The target was a bacterial DUF427 domain-containing protein: MSSIMIKMKYDDSVLLQAGDSQIQVIEGNYYVHPDLINLDRFEVSDRIYNCPVKGKCLWVDLNTELGWINDICWVYPQPKEAYQHIAGWFGFYPSHKNYKIKGHL

The starting design was a 74-residue minibinder: QPRRPGRLTLREVLMRVLRERYRRIEAAKAAGDEAELRRLLSGASPKDLRMIELMERADRAAGRPPGESARRAQ

The two are predicted to dock like this:
Amino acid sequence: MSSIMIKMKYDDSVLLQAGDSQIQVIEGNYYVHPDLINLDRFEVSDRIYNCPVKGKCLWVDLNTELGWINDICWVYPQPKEAYQHIAGWFGFYPSHKNYKIKGHL
Amino acid sequence: QPRRPGRLTLREVLMRVLRERYRRIEAAKAAGDEAELRRLLSGASPKDLRMIELMERADRAAGRPPGESARRAQ
């Protein structure tokens, strides 16, 4: 596993860059370490997804100069026992209308 | 854009994660569950570990047992 960069499509700015130890791949999705997230730009939405396998998932929105972008990523604050290693890590789809992921794996 | 009132901040969510991790670490120590302790520490940054140490010191200074009183169910 090498490193990835998540870039915003609208201005090509770098949202985050994660090295190998800051990434976990689970079911095809990237989970990045919370230290990589600028806490001032993100806000928990009021939408909740109750994953039958991983537990309660909170959707996260991103503040941009063009407005709030809903569902940019997600977080499990208290995942089920088997998934405790991603508690507090932020999940990103590998493909998204608002960002692209560069690098590998 | 300005923050939207009434929303949880990411900082508040991460503090919840951190408190739960602290509680689980102390429970694993008390149970002698080394595999669980290793699992809990594997995802913790040096910053997380410092924050957990501060929580433990605060509990000790206040005469509370390690792991602080369980979060009250509300």

The site had a polar part and a hydrophobic part. The binder's N-terminal loop ran past target W68 and the acidic E43 and D61, and paired backbones with the strand at V44. Its first helix covered target L39, F42, L58, P77 and F90. All structures and effects described here were computed, and none was measured in an experiment.

The first mutant combined V17M and E36V. Binder V17, in helix 1, lay against target P77, A87 and G88, while E36, in helix 2, sat near the like-charged target E81. Predicted affinity increased, and both edits entered the parent sequence. In a shifted pose, M17 reached target L58, P77 and Q78, with a backbone hydrogen bond to Q78, while V36 made no lasting contact. Longer hydrophobic reach or relief of charge repulsion could explain the gain.

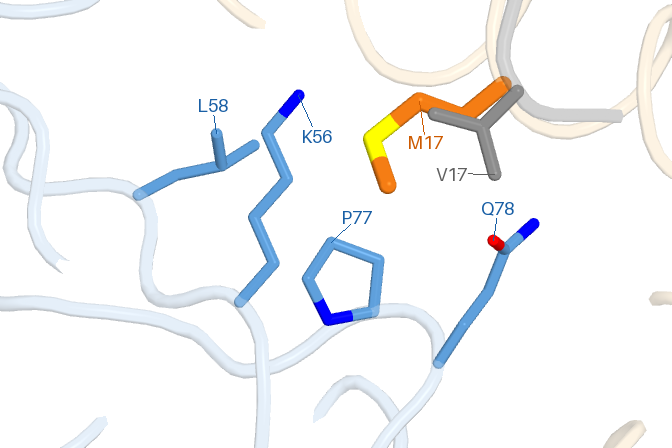
V17M beside target K56, L58, P77 and Q78, with the old side chain gray and overlaid on the new pose, the new one orange and target residues blue. Dashes in these pictures mark polar contacts in a single prediction; the text goes by what most predictions agree on, which may be fewer bonds.

Q1I was paired with the reversion M17V. Binder Q1 had hydrogen-bonded to target N63 and E65 and rested on G67 and W68, and M17 touched target L58, P77 and Q78. The pair was predicted to be deleterious and was dropped. I1 lost the bond to the E65 backbone, and V17 returned to its earlier partners as the pose moved. Either change may have been costly.

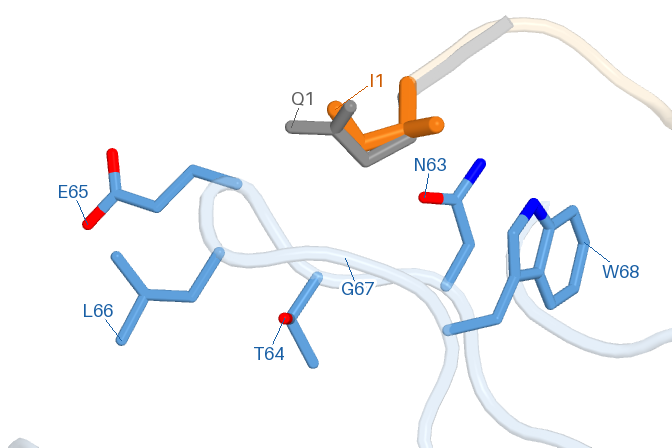
Q1I beside the target stretch from N63 to W68.

G43S and K47L altered two little-used binder positions: G43 in helix 2 only grazed target Q84, and K47 in helix 3 had no stable partner. By the model this mutant was more likely to bind, and it became the parent sequence. S43 remained peripheral, but L47 settled on target P34 and G88. Nearby, binder S45 gained contact with target A87, and binder P46 and R50 with target P34, although M17 lost Q78. The edits probably helped by bringing helix 3 into the interface.

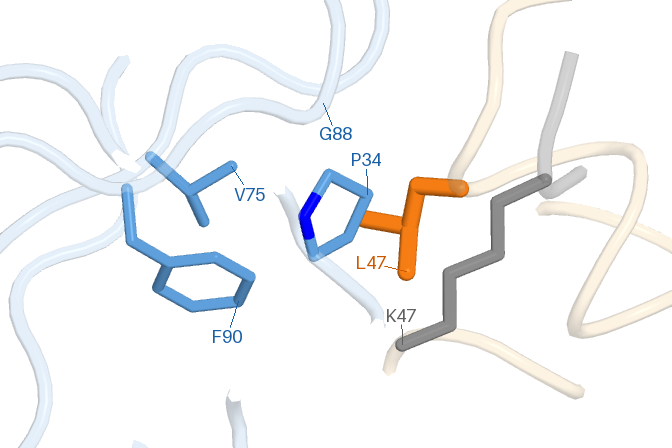
K47L near target P34, V75, G88 and F90, with the old binder overlaid on the new pose.

In helix 1, R11P replaced an arginine salt-bridged to target D40, and V13I enlarged a valine touching target V44. Predicted affinity fell sharply, so neither was kept. The model could not place the binder reliably. Proline removes the charge and lacks a backbone NH, so it may have disturbed both bridge and helix, though isoleucine could also have crowded the strand.

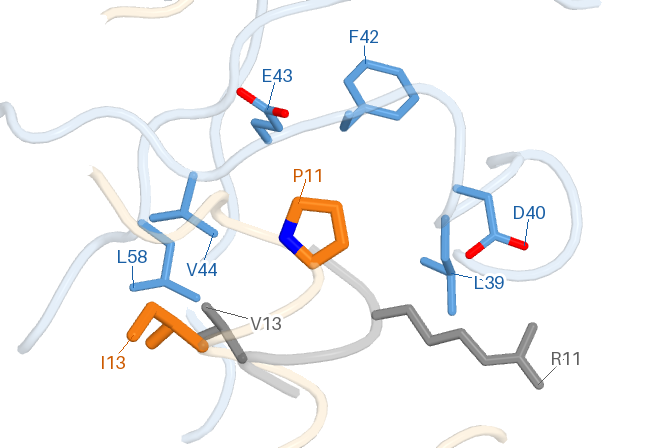
V13I and R11P on the earlier pose, near target L39, D40, V44 and L58.

T9A and L10Y came next. Binder T9 only skimmed the target strand, whereas L10 nestled among target L39, F42, V44, V60 and F90 and shared a backbone hydrogen bond with F42. The mutant was far less likely to bind, by the model, and was discarded. No dependable pose emerged. A bulky tyrosine with a polar hydroxyl plausibly fitted this hydrophobic pocket poorly.

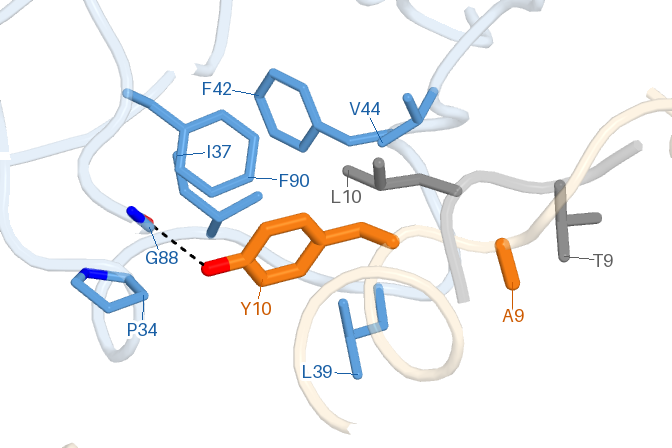
L10Y and T9A with target L39, F42, V44 and F90.

Q1E and R4M both changed the N-terminal loop. Binder Q1 lay along target N63 to W68, while R4 formed salt bridges with target E43 and D61, leaned on W68 and hydrogen-bonded to N70. The edits were predicted to be strongly deleterious and were rejected. The binding geometry was left uncertain. Adding a negative charge and removing a positive one probably suited this acidic surface badly.

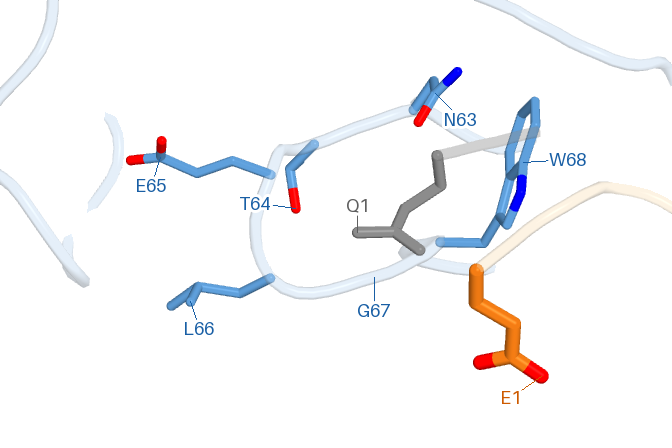
Q1E on the earlier pose, beside target N63, E65 and W68.

R7N and R50F removed two arginines. Binder R7 bridged to target D46 and D61, and R50 donated hydrogen bonds to the backbone of target P34 and I37 while touching L39. A large decrease in predicted affinity left the parent sequence unchanged. There was no trustworthy pose to inspect, but asparagine cannot form those salt bridges, nor a phenyl ring those hydrogen bonds, so both losses may have mattered.

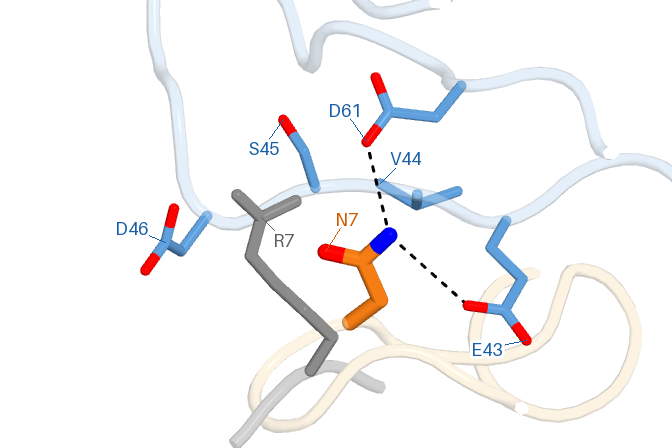
R7N near target E43, D46 and D61.

M17Y and R21K lay along helix 1, where M17 touched target P77 and R21 brushed target Q78. They were predicted to be neutral and were not adopted. Y17 contacted target L58, P77 and Q78, K21 stayed marginal, and binder L14 lost P77. This edge apparently had room for a ring without rewarding it.

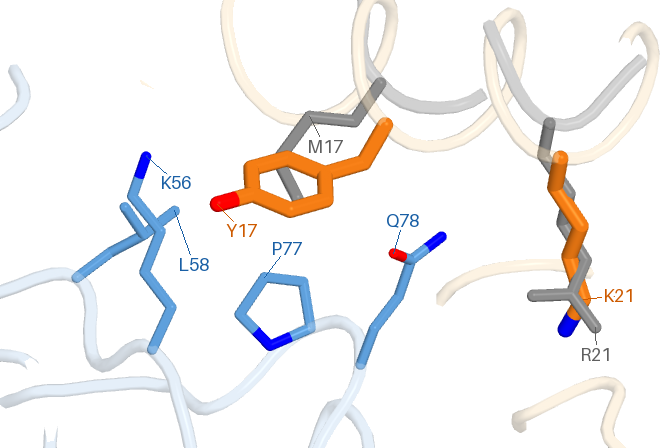
M17Y and R21K with target K56, L58, P77 and Q78.

Another mutant joined M17I, at the contact with target P77, to R50Y, at the arginine holding the backbone of target P34 and I37. Predicted affinity decreased greatly, and the parent sequence stood. I17 still met P77 and added Q78, but Y50 made only glancing contact with target D35. The lost hydrogen bonds seemed the likelier cause, although the edits were not separated.

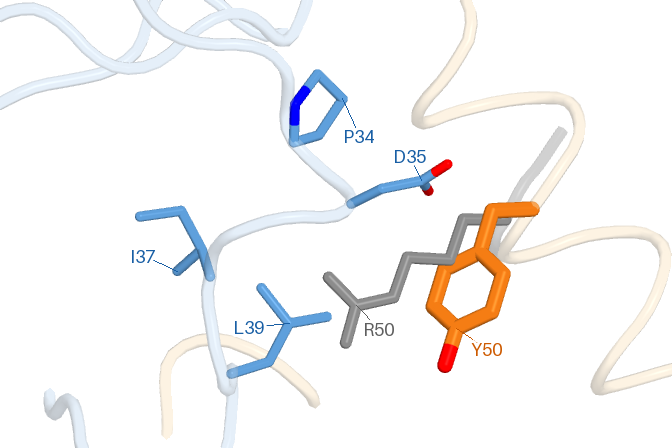
R50Y beside target P34, D35, I37 and L39.

L8F changed a loop residue whose backbone paired with target V44, and P46S changed a helix 3 residue resting on target H33 and P34. The model rated binding much less likely, and both were set aside. With no reliable pose, the cause remained unclear. Serine may have loosened the start of the helix, or phenylalanine may have hindered the backbone pairing.

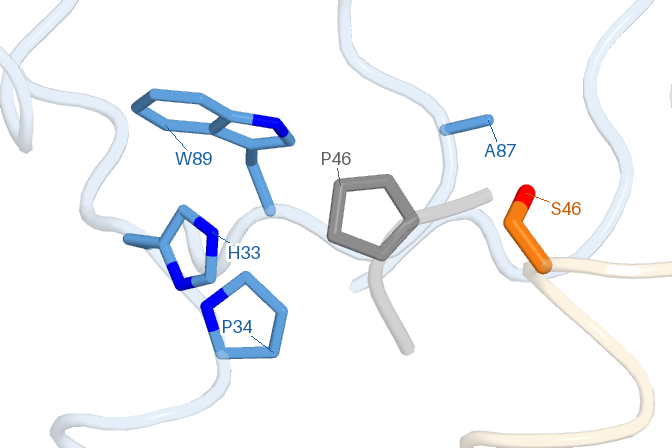
P46S on the earlier pose, near target H33, P34, A87 and W89.

R21M and P46M replaced the arginine at the fringe of target Q78 and the proline on target H33 and P34. This combination was predicted to be deleterious and was not retained. M21 made firmer contact with Q78, but M46 lay against target Q84 instead of P34, and binder R50 lost its bond to target I37. Proline may therefore have helped position helix 3.

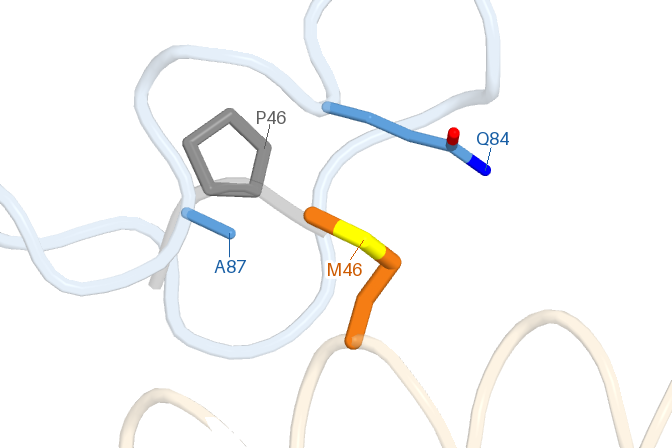
P46M near target Q84 and A87, with the old binder overlaid on the new pose.

R4Q was combined with R50Y. Binder R4 had engaged target E43, D61, W68 and N70, and R50 the target backbone at P34 and I37. Predicted affinity dropped steeply, and the arginines stayed. The model found no convincing arrangement. Glutamine, like methionine before it, lacked the charge for the salt bridges, which probably compounded the loss of R50.

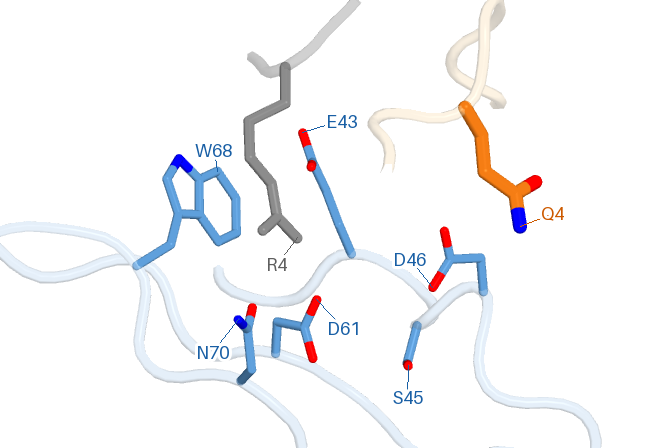
R4Q on the earlier pose, near target E43, D61, W68 and N70.

R7S and R50L replaced the binder's salt bridge partner for target D46 and D61 and its hydrogen bond donor to target P34 and I37. The mutant was predicted to be highly deleterious and was abandoned. Its pose was unresolved, but a short serine and a nonpolar leucine presumably could not stand in for long, charged side chains.

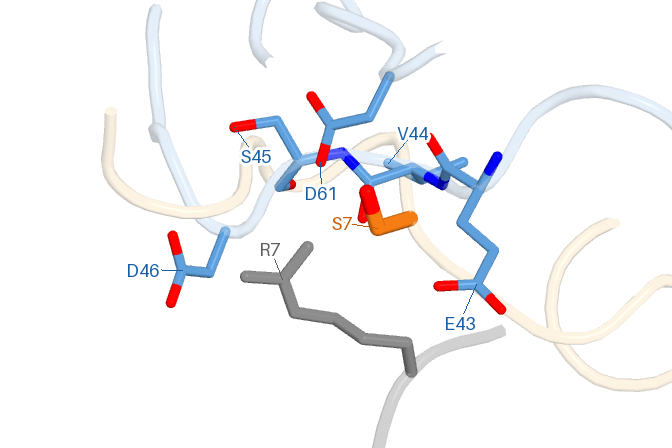
R7S on the earlier pose, near target E43, D46 and D61.

Within helix 3, L47I altered the leucine on target P34 and G88, and R50Y again replaced the arginine bonded to the target backbone. Binding became less likely, by the model, so neither edit was carried forward. I47 moved to target P77 and A87, while Y50 lay on P34 without the hydrogen bonds. The new packing apparently did not make up for the old contacts.

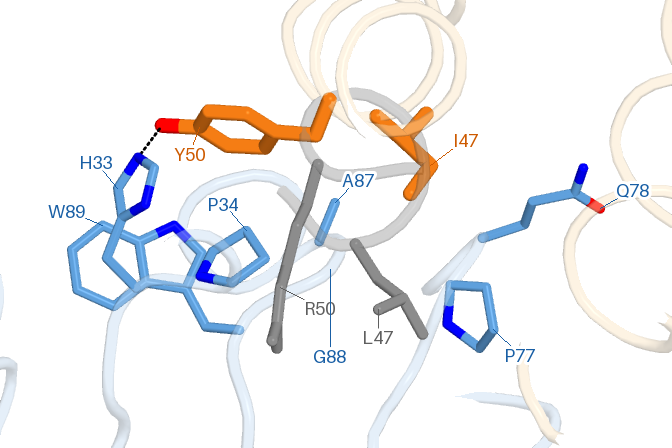
L47I and R50Y near target P34, P77, A87 and G88, with the old binder overlaid on the new pose.

P2T accompanied another test of L10Y. Binder P2 made a backbone hydrogen bond to target W68, and L10 filled the pocket around target F42 and F90. The decrease in predicted affinity was large, and the mutant was rejected. Again the binder could not be placed with confidence. Tyrosine was the shared suspect, though it was never tested alone.

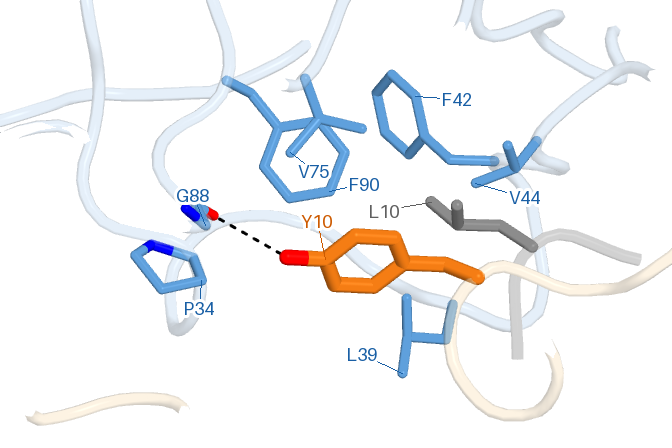
L10Y among target L39, F42, V44 and F90.

Q1S shortened the glutamine that touched target N63, E65, G67 and W68, and A44L enlarged a binder loop residue with no persistent target contact. The pair was predicted to be beneficial and joined the parent sequence. S1 kept the bond to N63 and hydrogen-bonded to the backbone of target T64 and G67. L44 still had no regular partner, and binder L14 lost target L39, so the contacts did not clearly explain the gain.

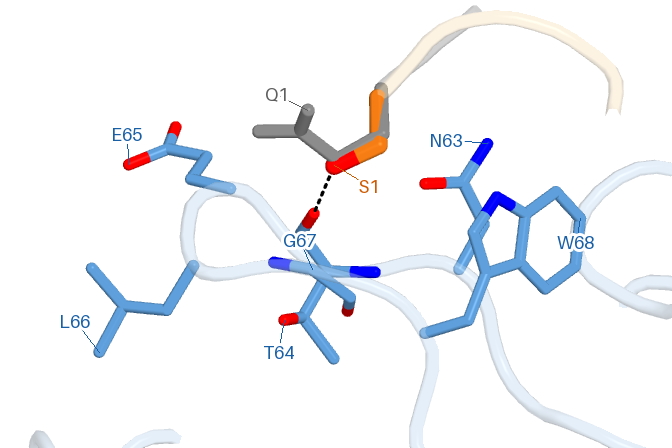
Q1S beside target N63, T64, G67 and W68.

S1Q reverted the serine bonded to target N63, T64 and G67, while A30R changed a helix 1 residue outside the interface. Predicted affinity was essentially unchanged, and the parent sequence was kept. Q1 recovered its former contacts, and R30 formed none that lasted. This hinted that serine was dispensable and that L44 had helped indirectly, although A30R clouded the comparison.

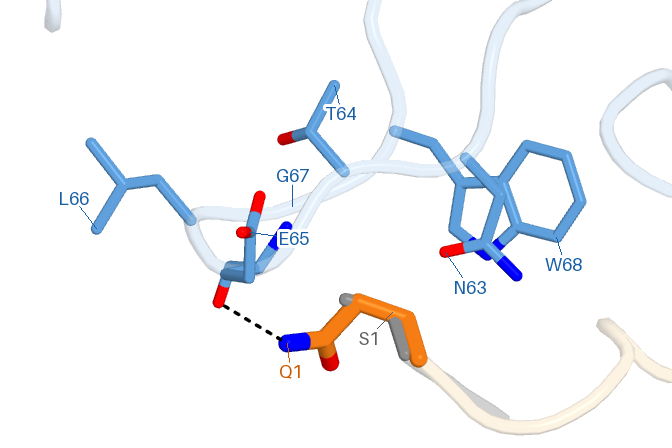
S1Q beside target N63, E65, G67 and W68.

The best design carried Q1S, V17M, E36V, G43S, A44L and K47L, with a confidently modelled interface and a predicted affinity far above that of the start: SPRRPGRLTLREVLMRMLRERYRRIEAAKAAGDEAVLRRLLSSLSPLDLRMIELMERADRAAGRPPGESARRAQ

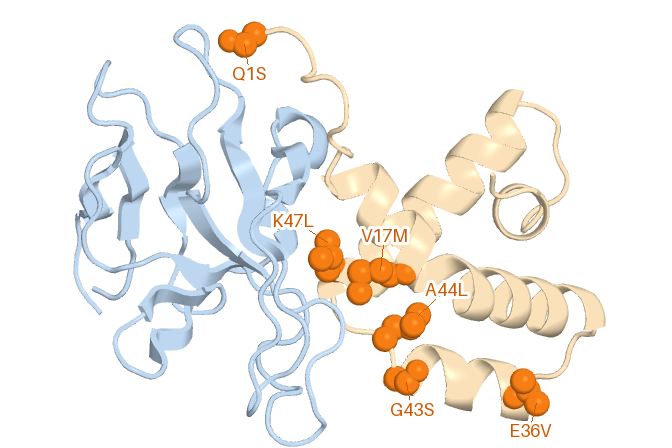
The final complex, with the target pale blue, the binder pale orange and side chains that differ from the start as orange spheres.

Overall, the predictions favored a binder that held the target in three places, although paired edits left the share of each residue uncertain. In the N-terminal loop, they favored arginines at positions 4 and 7 facing target E43, D46 and D61, followed by backbone pairing of binder residues 8 and 10 with target V44 and F42. Position 1 suited a neutral polar residue, either serine or glutamine.

In helix 1, the preference was for leucine at position 10, in the pocket of target L39, F42, V44, V60 and F90, and for methionine or tyrosine at 17 beside target P77. Binder R11 and V13 were best left in place against target D40 and V44. In helix 3, the model favored P46 and L47 against target P34, with R50 bonding to the target backbone at P34 and I37.

The changes to avoid, by these predictions, were uncharged replacements for binder R4, R7 or R50, tyrosine at position 10, proline at 11 and loss of proline at 46. Acidic side chains near target E65 or E81 also appeared unfavorable.